# Mutating a minibinder against ribosomal protein uL10

The target is the bacterial large ribosomal subunit protein uL10.

Target sequence: MANPKKVAQVEQIRGWLQKAHAQILVDYRGLTVREITDLRRQLRSAGAELHVVKNTLYRRAYNGDLPEGLEPHLEGMTAVAFVMGDEAACAKALTDFIKQVRKAEVKTLILSGKVYPASAVETLAKMPPREVLLAQVVGALQSPITGLVGTLSELIGQFVRTLQAVADKKAETQA

Starting minibinder: DEEREKELARLERALEVGRKAFVEFMGEELGEGDPEKKKIVEEIAAHVYERASEEIIEEFKASQ

Backbone model:
Amino acid sequence: MANPKKVAQVEQIRGWLQKAHAQILVDYRGLTVREITDLRRQLRSAGAELHVVKNTLYRRAYNGDLPEGLEPHLEGMTAVAFVMGDEAACAKALTDFIKQVRKAEVKTLILSGKVYPASAVETLAKMPPREVLLAQVVGALQSPITGLVGTLSELIGQFVRTLQAVADKKAETQA
Amino acid sequence: DEEREKELARLERALEVGRKAFVEFMGEELGEGDPEKKKIVEEIAAHVYERASEEIIEEFKASQ
């Protein structure tokens, strides 16, 4: 029978697993307490909760349903960003922080129960923000053309052109 | 009500077609010619789009 404190910690982790839409596992080695506190604050502003977890308790929280490929990452110092909000915004906040302090590194990204390489966090950070996606889809669907013709090809074209304009603007600004 | 149900079905189809277009676009834009990276990009793009789509559908239903 497990220690009562460990049982409570496992249940707490299970609660976070149920709420999160994504998870970013971070090796927080080398971060000071102030740096971890700053990261936690920045991630919370983006819609994520950062928690340091014991690997054994995190593993137990899955109750035998550990995602394939996750086990190798459950070594050493682990903090998990449980993403409750915008995954792209949270990924960007984390990657910007790591770039600034030049410490810590991403272990893996978990989306929809799948384990992705650490580099996938950079890819996620490059996705359009949710607000941009919502605005563009709503705008395209309110077009008079969608109401009359209902052509799926035209809707795709409007949507793709809009996303291209956003991507082009980001590339120009970043270049 | 019947008109609203038709509009919801149209919205859902448009969102699914849009998903295909978005996923393909992001895969080409961020895949850098690497098939393995392109697959990962497409999966991430699908996740992000599907979450936004769920919100749009919920907002549409709430407006009725």

All structures and effects described here came from computational prediction, and no binding was measured.

## 1. Ala52Val

Should the binder carry Ala52Val, its predicted affinity would rise. In the binder's second helix, Ala52 had rested against target Leu133, and valine reached Leu134 as well. Binder Arg51 also no longer sat near the like-charged target Arg130. The branched side chain probably filled this hydrophobic patch better, and the variant became the current lead.

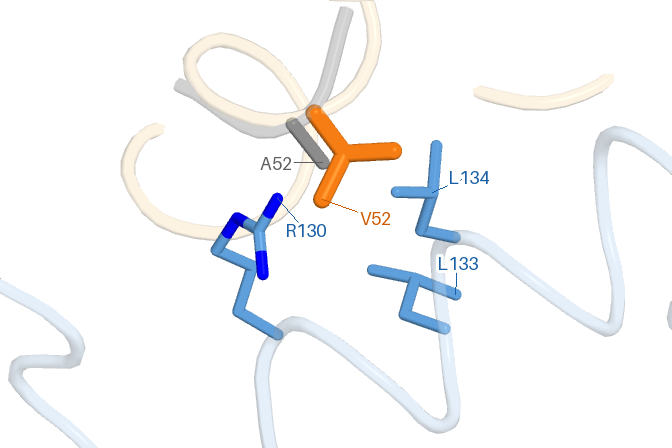
Ala52Val beside target Arg130, Leu133 and Leu134, with the old side chain in gray, the new one in orange and target residues in blue. Dashes in these pictures mark polar contacts in a single prediction; some don't hold up in repeat predictions, and the text doesn't count them.

## 2. His47Tyr

Against the target, the His47Tyr variant was predicted to perform on par with the current lead. Both rings at this second-helix position lay against target Glu87 and Leu111 and hydrogen-bonded to Glu87. Tyrosine traded histidine's bond to target Ser112 for one to the backbone of target His21, apparently an even exchange. His47 stayed.

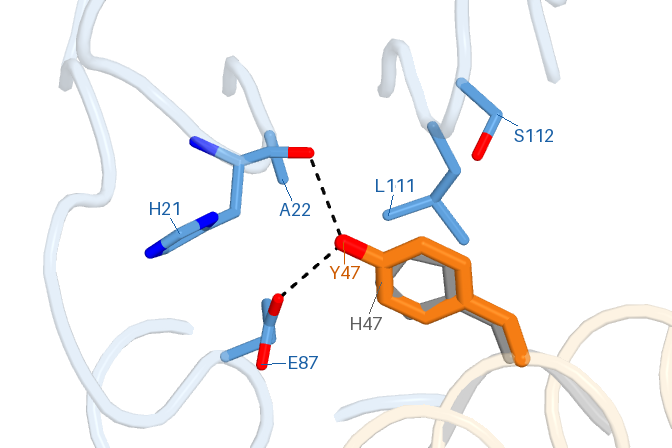
His47Tyr near target His21, Ala22, Glu87, Leu111 and Ser112, with the old binder overlaid on the new pose.

## 3. Gly18Lys

Carrying Gly18Lys, the binder was impaired in modelled binding relative to the current lead. Gly18, in the first helix, had only grazed target Phe159, whereas lysine lay against Gln136 and Ala140. The binder moved, its Arg51 lost hydrogen bonds to target His21 and the Gly85 backbone, and its Val52 left target Leu134. Making room for the long side chain may have cost more than it returned.

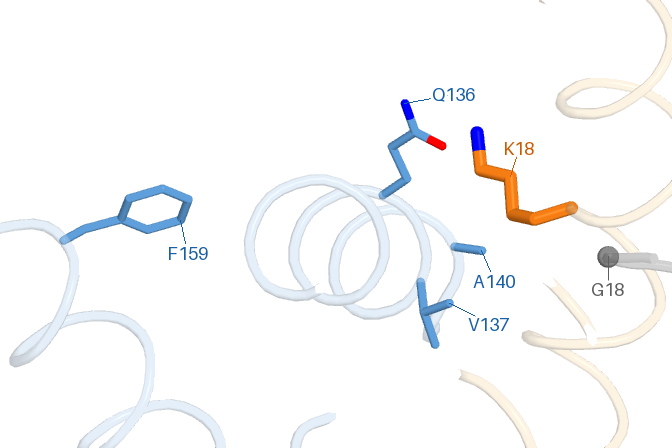
Gly18Lys with target Gln136, Val137, Ala140 and Phe159.

## 4. Val17Gln

Here is what Val17Gln did to the binder: it lowered predicted affinity. Neither residue at this first-helix position touched the target consistently, so local contacts do not explain the result. The binder nevertheless repositioned, again giving up the Arg51 hydrogen bonds and Val52's contact with target Leu134. A new salt bridge from binder Glu59 to target Arg130 evidently did not compensate.

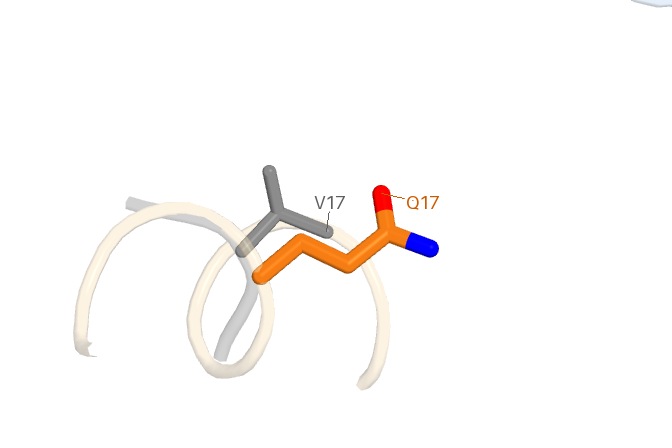
Val17Gln, with the old binder overlaid on the new pose and no target residue near enough to draw.

## 5. Glu43Pro/Val52Ala

With Glu43Pro/Val52Ala in place, the binder was expected to underperform the current lead. In the second helix, Glu43 had formed a salt bridge with target Lys114 and a hydrogen bond with Tyr116. Proline only leaned against Tyr116, and it also tends to disrupt helices. Ala52 touched both target Leu133 and Leu134 in the altered pose, but it undid an earlier favorable mutation, so both changes may have contributed.

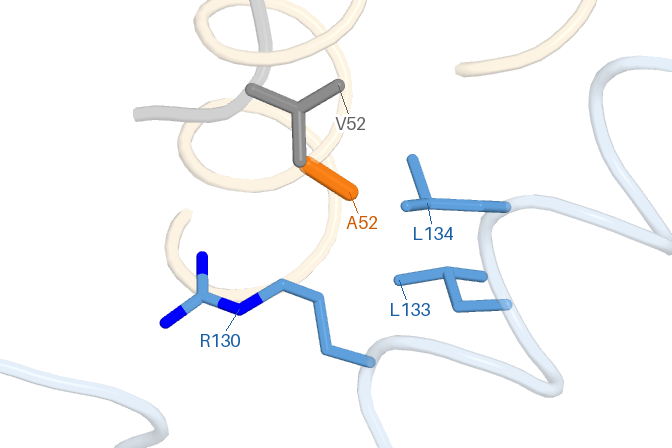
Val52Ala with target Arg130, Leu133 and Leu134.

## 6. Leu15Met/Leu30Ser/Glu43Gln

Relative to the current lead, Leu15Met/Leu30Ser/Glu43Gln made for a much poorer predicted binder. In the first helix, Met15 met target Val137 more firmly than leucine had, but Ser30 lost leucine's contact with target Lys126. Gln43 kept the hydrogen bond to target Tyr116 but, being neutral, could not form the Lys114 salt bridge. The binder also shifted and lost its Arg51 hydrogen bonds. No single mutation could be blamed.

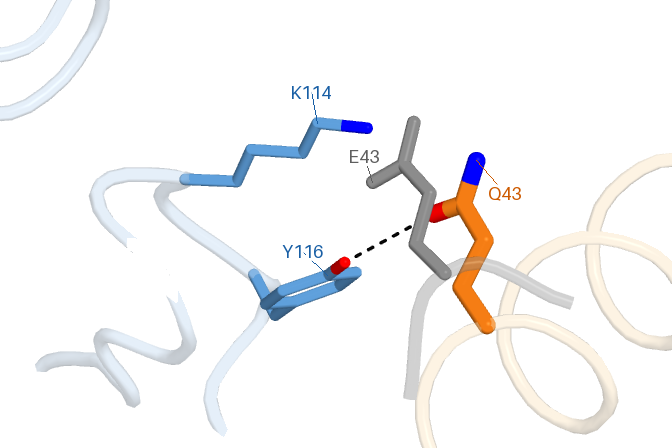
Glu43Gln with target Lys114 and Tyr116.

## 7. Leu11Ala/Leu15Phe/Val41Ile

Should the binder carry Leu11Ala/Leu15Phe/Val41Ile, its computed affinity would fall sharply. Leu11 had covered target Leu141. In the displaced pose, Ala11 met target Thr162 instead and Phe15 lay against Phe159, while Ile41 kept valine's contact with target Thr123. Binder Arg51 lost its hydrogen bonds to target His21 and Gly85. Redistributing bulk along the first helix may have unseated the binder.

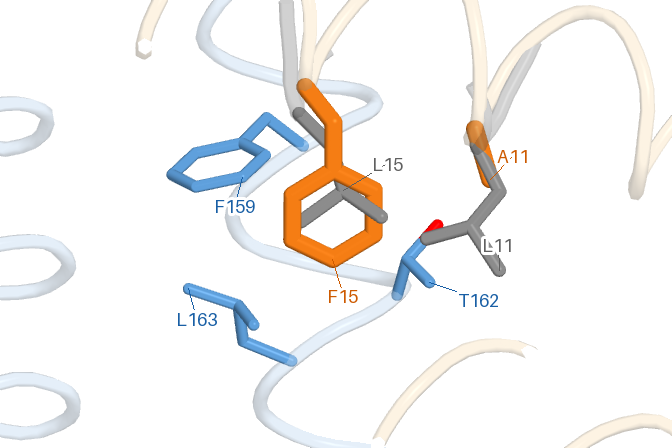
Leu11Ala and Leu15Phe near target Phe159, Thr162 and Leu163, with the old binder overlaid on the new pose.

## 8. Val48Ala/Glu55Asp/Ile56Arg

Against the target, the Val48Ala/Glu55Asp/Ile56Arg variant was predicted to perform far worse than the current lead. All these positions lie in the second helix. Ala48 lost valine's contacts with target Glu87 and Met127, and Arg56 abandoned the patch of target Leu134, Val137 and Val138 that isoleucine had covered. Asp55 preserved the salt bridge to target Arg130. The binder moved, and lost hydrophobic packing seemed the likeliest cause.

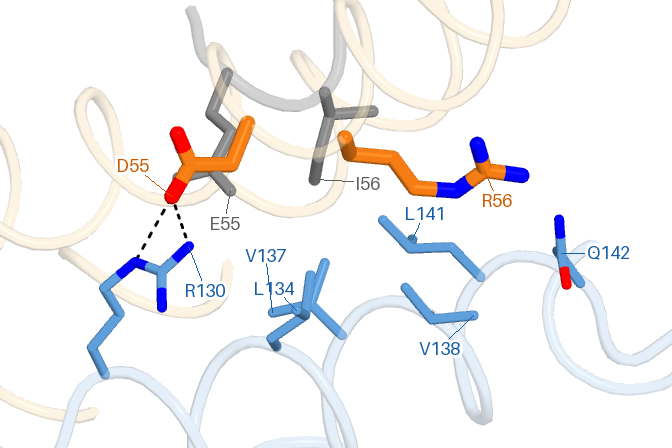
Ile56Arg and Glu55Asp with target Arg130, Leu134, Val137, Val138, Leu141 and Gln142.

## 9. Lys37Arg

Carrying Lys37Arg, the binder was impaired in predicted binding compared with the current lead. The mutation kept the positive charge in the second helix, and both side chains merely brushed target Thr123. Elsewhere, the first helix gained contacts while binder Val52 lost target Leu134. The contacts offered no clear explanation.

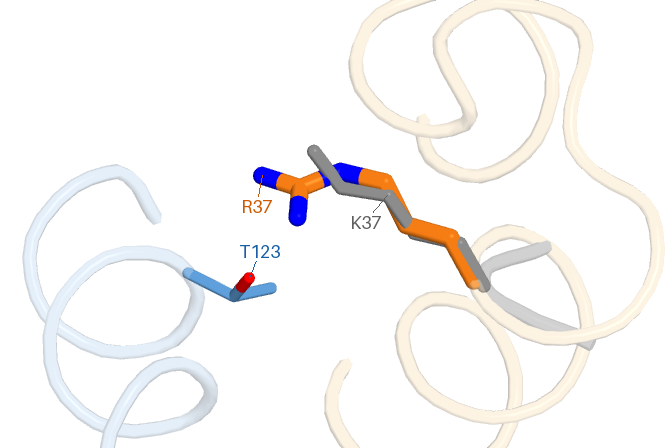
Lys37Arg near target Thr123, with the old binder overlaid on the new pose.

## 10. Arg10Pro/Arg51Ser/Val52Leu

Here is what Arg10Pro/Arg51Ser/Val52Leu did: it greatly lowered expected affinity. The variant could not be placed reliably on the target, so only the old contacts can be read. Arg51 had hydrogen-bonded to target His21 and Gly85 and paired with Glu87, a network serine is too short and uncharged to reproduce. Arg10 had made no lasting contact, but proline could distort the first helix, and Leu52 might crowd valine's site at target Leu133 and Leu134.

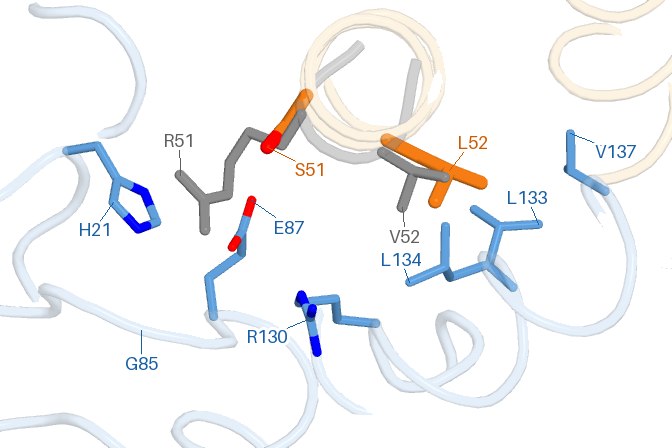
Arg51Ser and Val52Leu overlaid on the earlier design's pose, with target His21, Gly85, Glu87, Arg130, Leu133, Leu134 and Val137.

## 11. Glu29Asp/Glu43Arg/Tyr49Arg

With Glu29Asp/Glu43Arg/Tyr49Arg in place, the binder was predicted to fall far short of the current lead. Again, no trustworthy binding arrangement emerged. Glu29 had been clear of the target, but Glu43Arg reversed the charge facing target Lys114, and Tyr49Arg replaced a ring resting on target Val137 with a charged group. Either could plausibly have disrupted the interface.

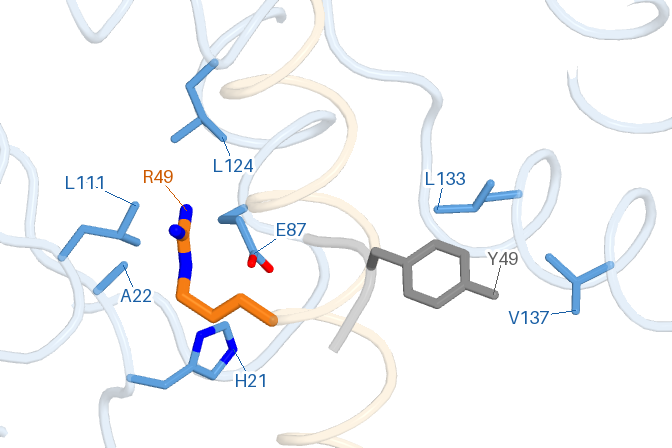
Tyr49Arg overlaid on the earlier design's pose, with target His21, Ala22, Glu87, Leu111, Leu124, Leu133 and Val137.

## 12. Leu15Ala/Phe22Val/Ile56Tyr

Relative to the current lead, Leu15Ala/Phe22Val/Ile56Tyr gave a poorer modelled binder. Ala15 lost leucine's light contacts, and Val22, also in the first helix, kept target Leu133 but exchanged Pro128 for Gln136. Tyr56 held target Leu134 while losing Val137 and Val138, suggesting that a flat ring fitted this patch less well than isoleucine. The binder shifted, again losing its Arg51 hydrogen bonds.

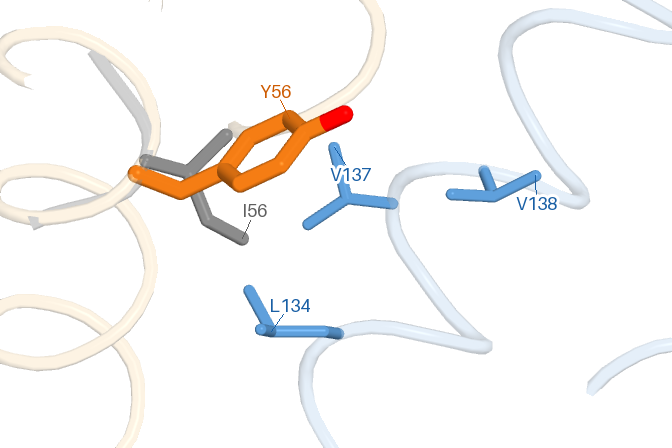
Ile56Tyr near target Leu134, Val137 and Val138, with the old binder overlaid on the new pose.

## 13. Glu7Gln/Ala14Gln/Val41Ala

Should the binder carry Glu7Gln/Ala14Gln/Val41Ala, its predicted affinity would rise. In the first helix, Gln14 lay against target Leu141, which alanine had only skimmed, while position 7 stayed clear of the target. Ala41 loosened its hold on target Thr123, and binder Leu30 now touched that residue, perhaps using the vacated space. The credit could not be divided, and all three mutations entered the current lead.

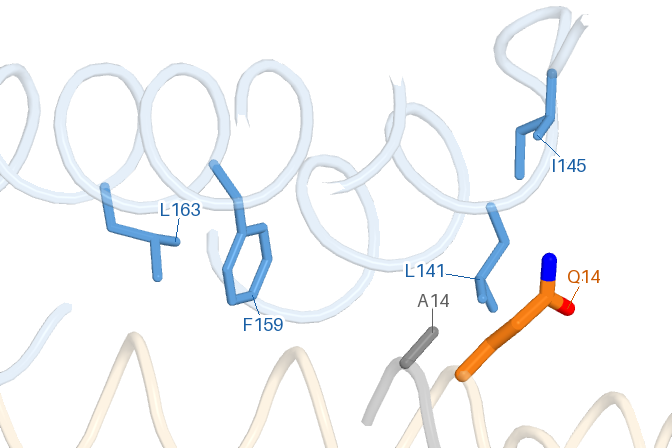
Ala14Gln with target Leu141, Ile145, Phe159 and Leu163.

## 14. Ala21Val/Glu32Val/Ile40Phe

Against the target, the Ala21Val/Glu32Val/Ile40Phe variant was computed to perform far worse than the current lead. Val21 lost alanine's faint contacts with target Ile156 and Phe159, and Val32, in the loop between the binder's helices, lost glutamate's slight touch on target Lys126. Phe40 met target Tyr116 and Pro117 just as isoleucine had. These modest contact changes did not account for so large a drop.

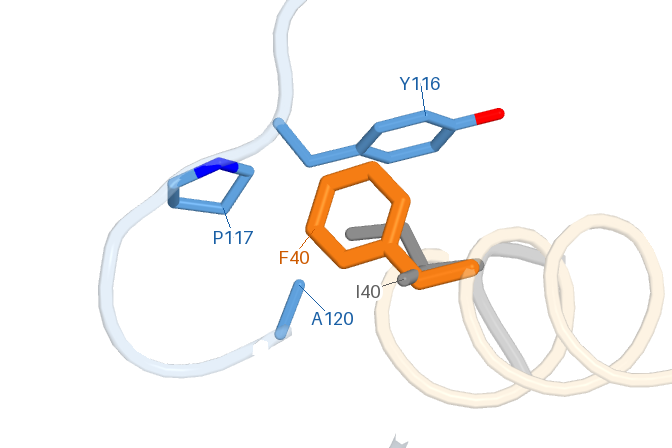
Ile40Phe with target Tyr116, Pro117 and Ala120.

## 15. Glu29Ile/Val48Met/Glu55Asp

Carrying Glu29Ile/Val48Met/Glu55Asp, the binder was essentially unchanged in predicted binding, and the current lead stood. Position 29 remained off the interface, Met48 kept valine's contacts with target Glu87 and Met127, and Asp55 still paired with target Arg130. Tolerance of Asp55 here suggested that Ala48 or Arg56 had been the greater liability in variant 8.

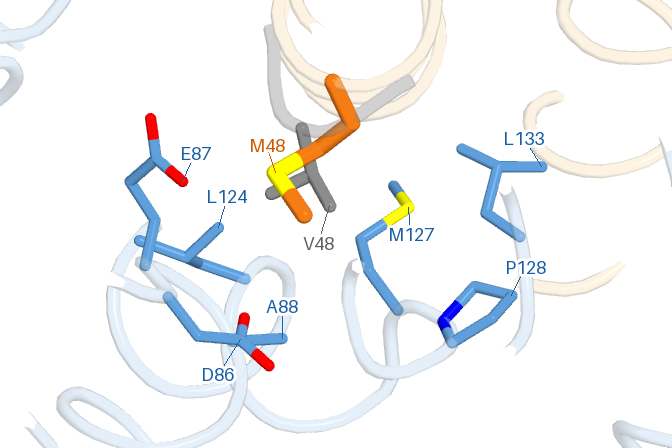
Val48Met with target Asp86, Glu87, Ala88, Leu124, Met127, Pro128 and Leu133.

## 16. Met26Val

Here is what Met26Val did on its own: it sharply lowered predicted affinity. Valine at this first-helix position still touched target Met127, but the binder moved. Its Phe22 lost target Met127 and Leu133, and its Ala45 also lost Met127. Methionine's long, flexible side chain probably supported the packing around Met127 in a way that short, branched valine could not.

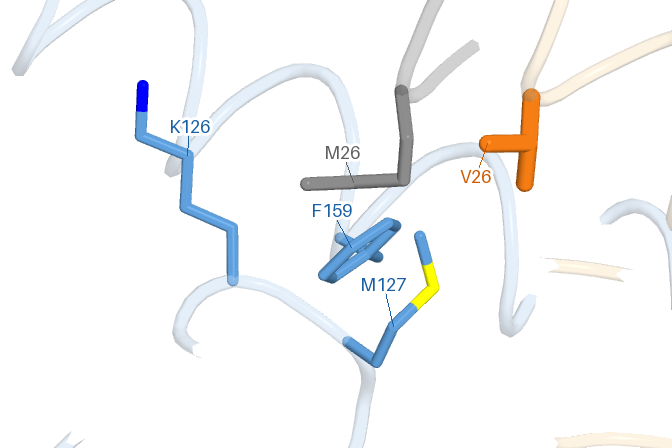
Met26Val with target Lys126, Met127 and Phe159.

## 17. Phe25Gln/Val48Leu

With Phe25Gln/Val48Leu in place, the binder was predicted to outperform the current lead, and it took over. Leu48 kept valine's contacts with target Glu87 and Met127 and extended to Leu124. Gln25, in the first helix, gave up phenylalanine's contact with target Val160, while binder Glu32 gained a salt bridge to target Lys126. Better filling at position 48 was a plausible cause, though neither mutation was tested alone.

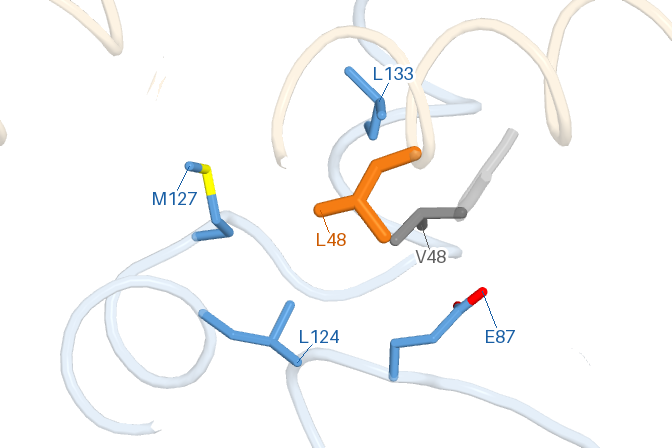
Val48Leu with target Glu87, Leu124, Met127 and Leu133.

## 18. Arg10Phe/Ser63Ala

Relative to the current lead, Arg10Phe/Ser63Ala made for an equivalent predicted binder and was not kept. Arg10 had by now hydrogen-bonded to the target Thr146 backbone and touched Leu148, whereas phenylalanine lay against Thr146 and Ile156. Ala63, at the binder's tail, just reached target Phe159. The new nonpolar contacts seemed roughly to balance what was lost.

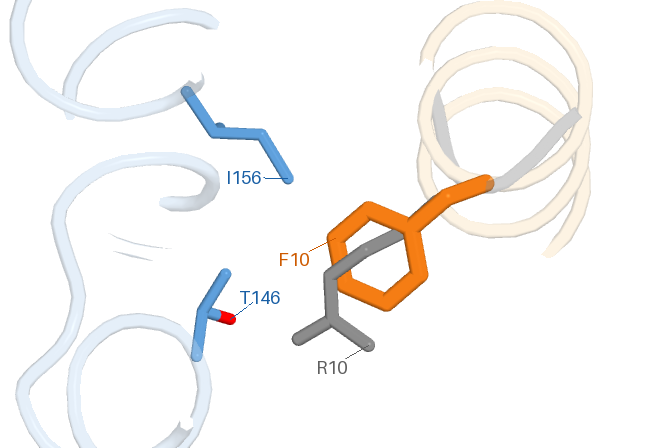
Arg10Phe near target Thr146 and Ile156, with the old binder overlaid on the new pose.

## What the predictions favor against uL10

The best design overall was variant 17, carrying Glu7Gln/Ala14Gln/Phe25Gln/Val41Ala/Val48Leu/Ala52Val. It was predicted to bind far better than the starting design, with a confidently modelled interface.

Final minibinder: DEEREKQLARLERQLEVGRKAFVEQMGEELGEGDPEKKKIAEEIAAHLYERVSEEIIEEFKASQ

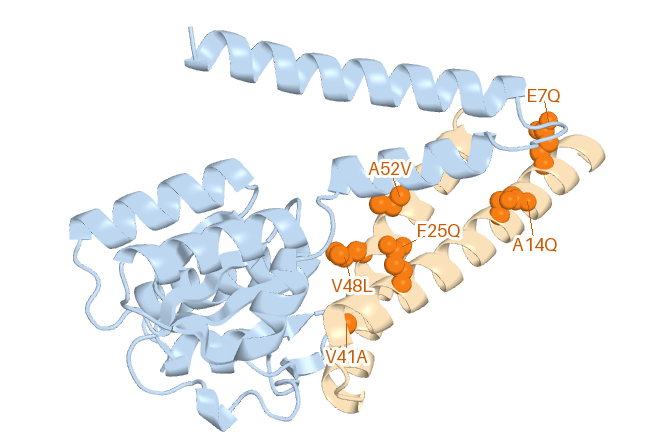
The final complex, with the target in pale blue, the binder in pale orange and side chains that differ from the start as orange spheres.

The predictions favored a closely fitted hydrophobic center. Binder Met26, Leu30, Ile44, Ala45 and Leu48 surrounded target Met127, with methionine strongly preferred over valine at 26 and a medium-sized nonpolar residue suiting 48. Along the target helix bearing Leu133, Leu134, Val137 and Leu141, they favored binder Phe22 and Tyr49 as rings, Val52 and Ile56 as branched aliphatics, and Leu11 and Gln14 over Leu141.

Around that center, they favored complementary polar groups: binder Glu43 for target Lys114 and Tyr116, Arg51 for target His21, Gly85 and Glu87, an acid at 55 for target Arg130, and a hydrogen-bonding ring at 47.

The models argued against lysine at binder position 18 and, less certainly because these came in combinations, against losing the charge at 43 or 51, shrinking 11, 30 or 48, placing arginine at 49 or 56, and putting proline in a helix. Even Val17Gln and Lys37Arg, which scarcely met the target, weakened predicted binding. New contacts generally did not pay when the binder shifted and gave up its established ones.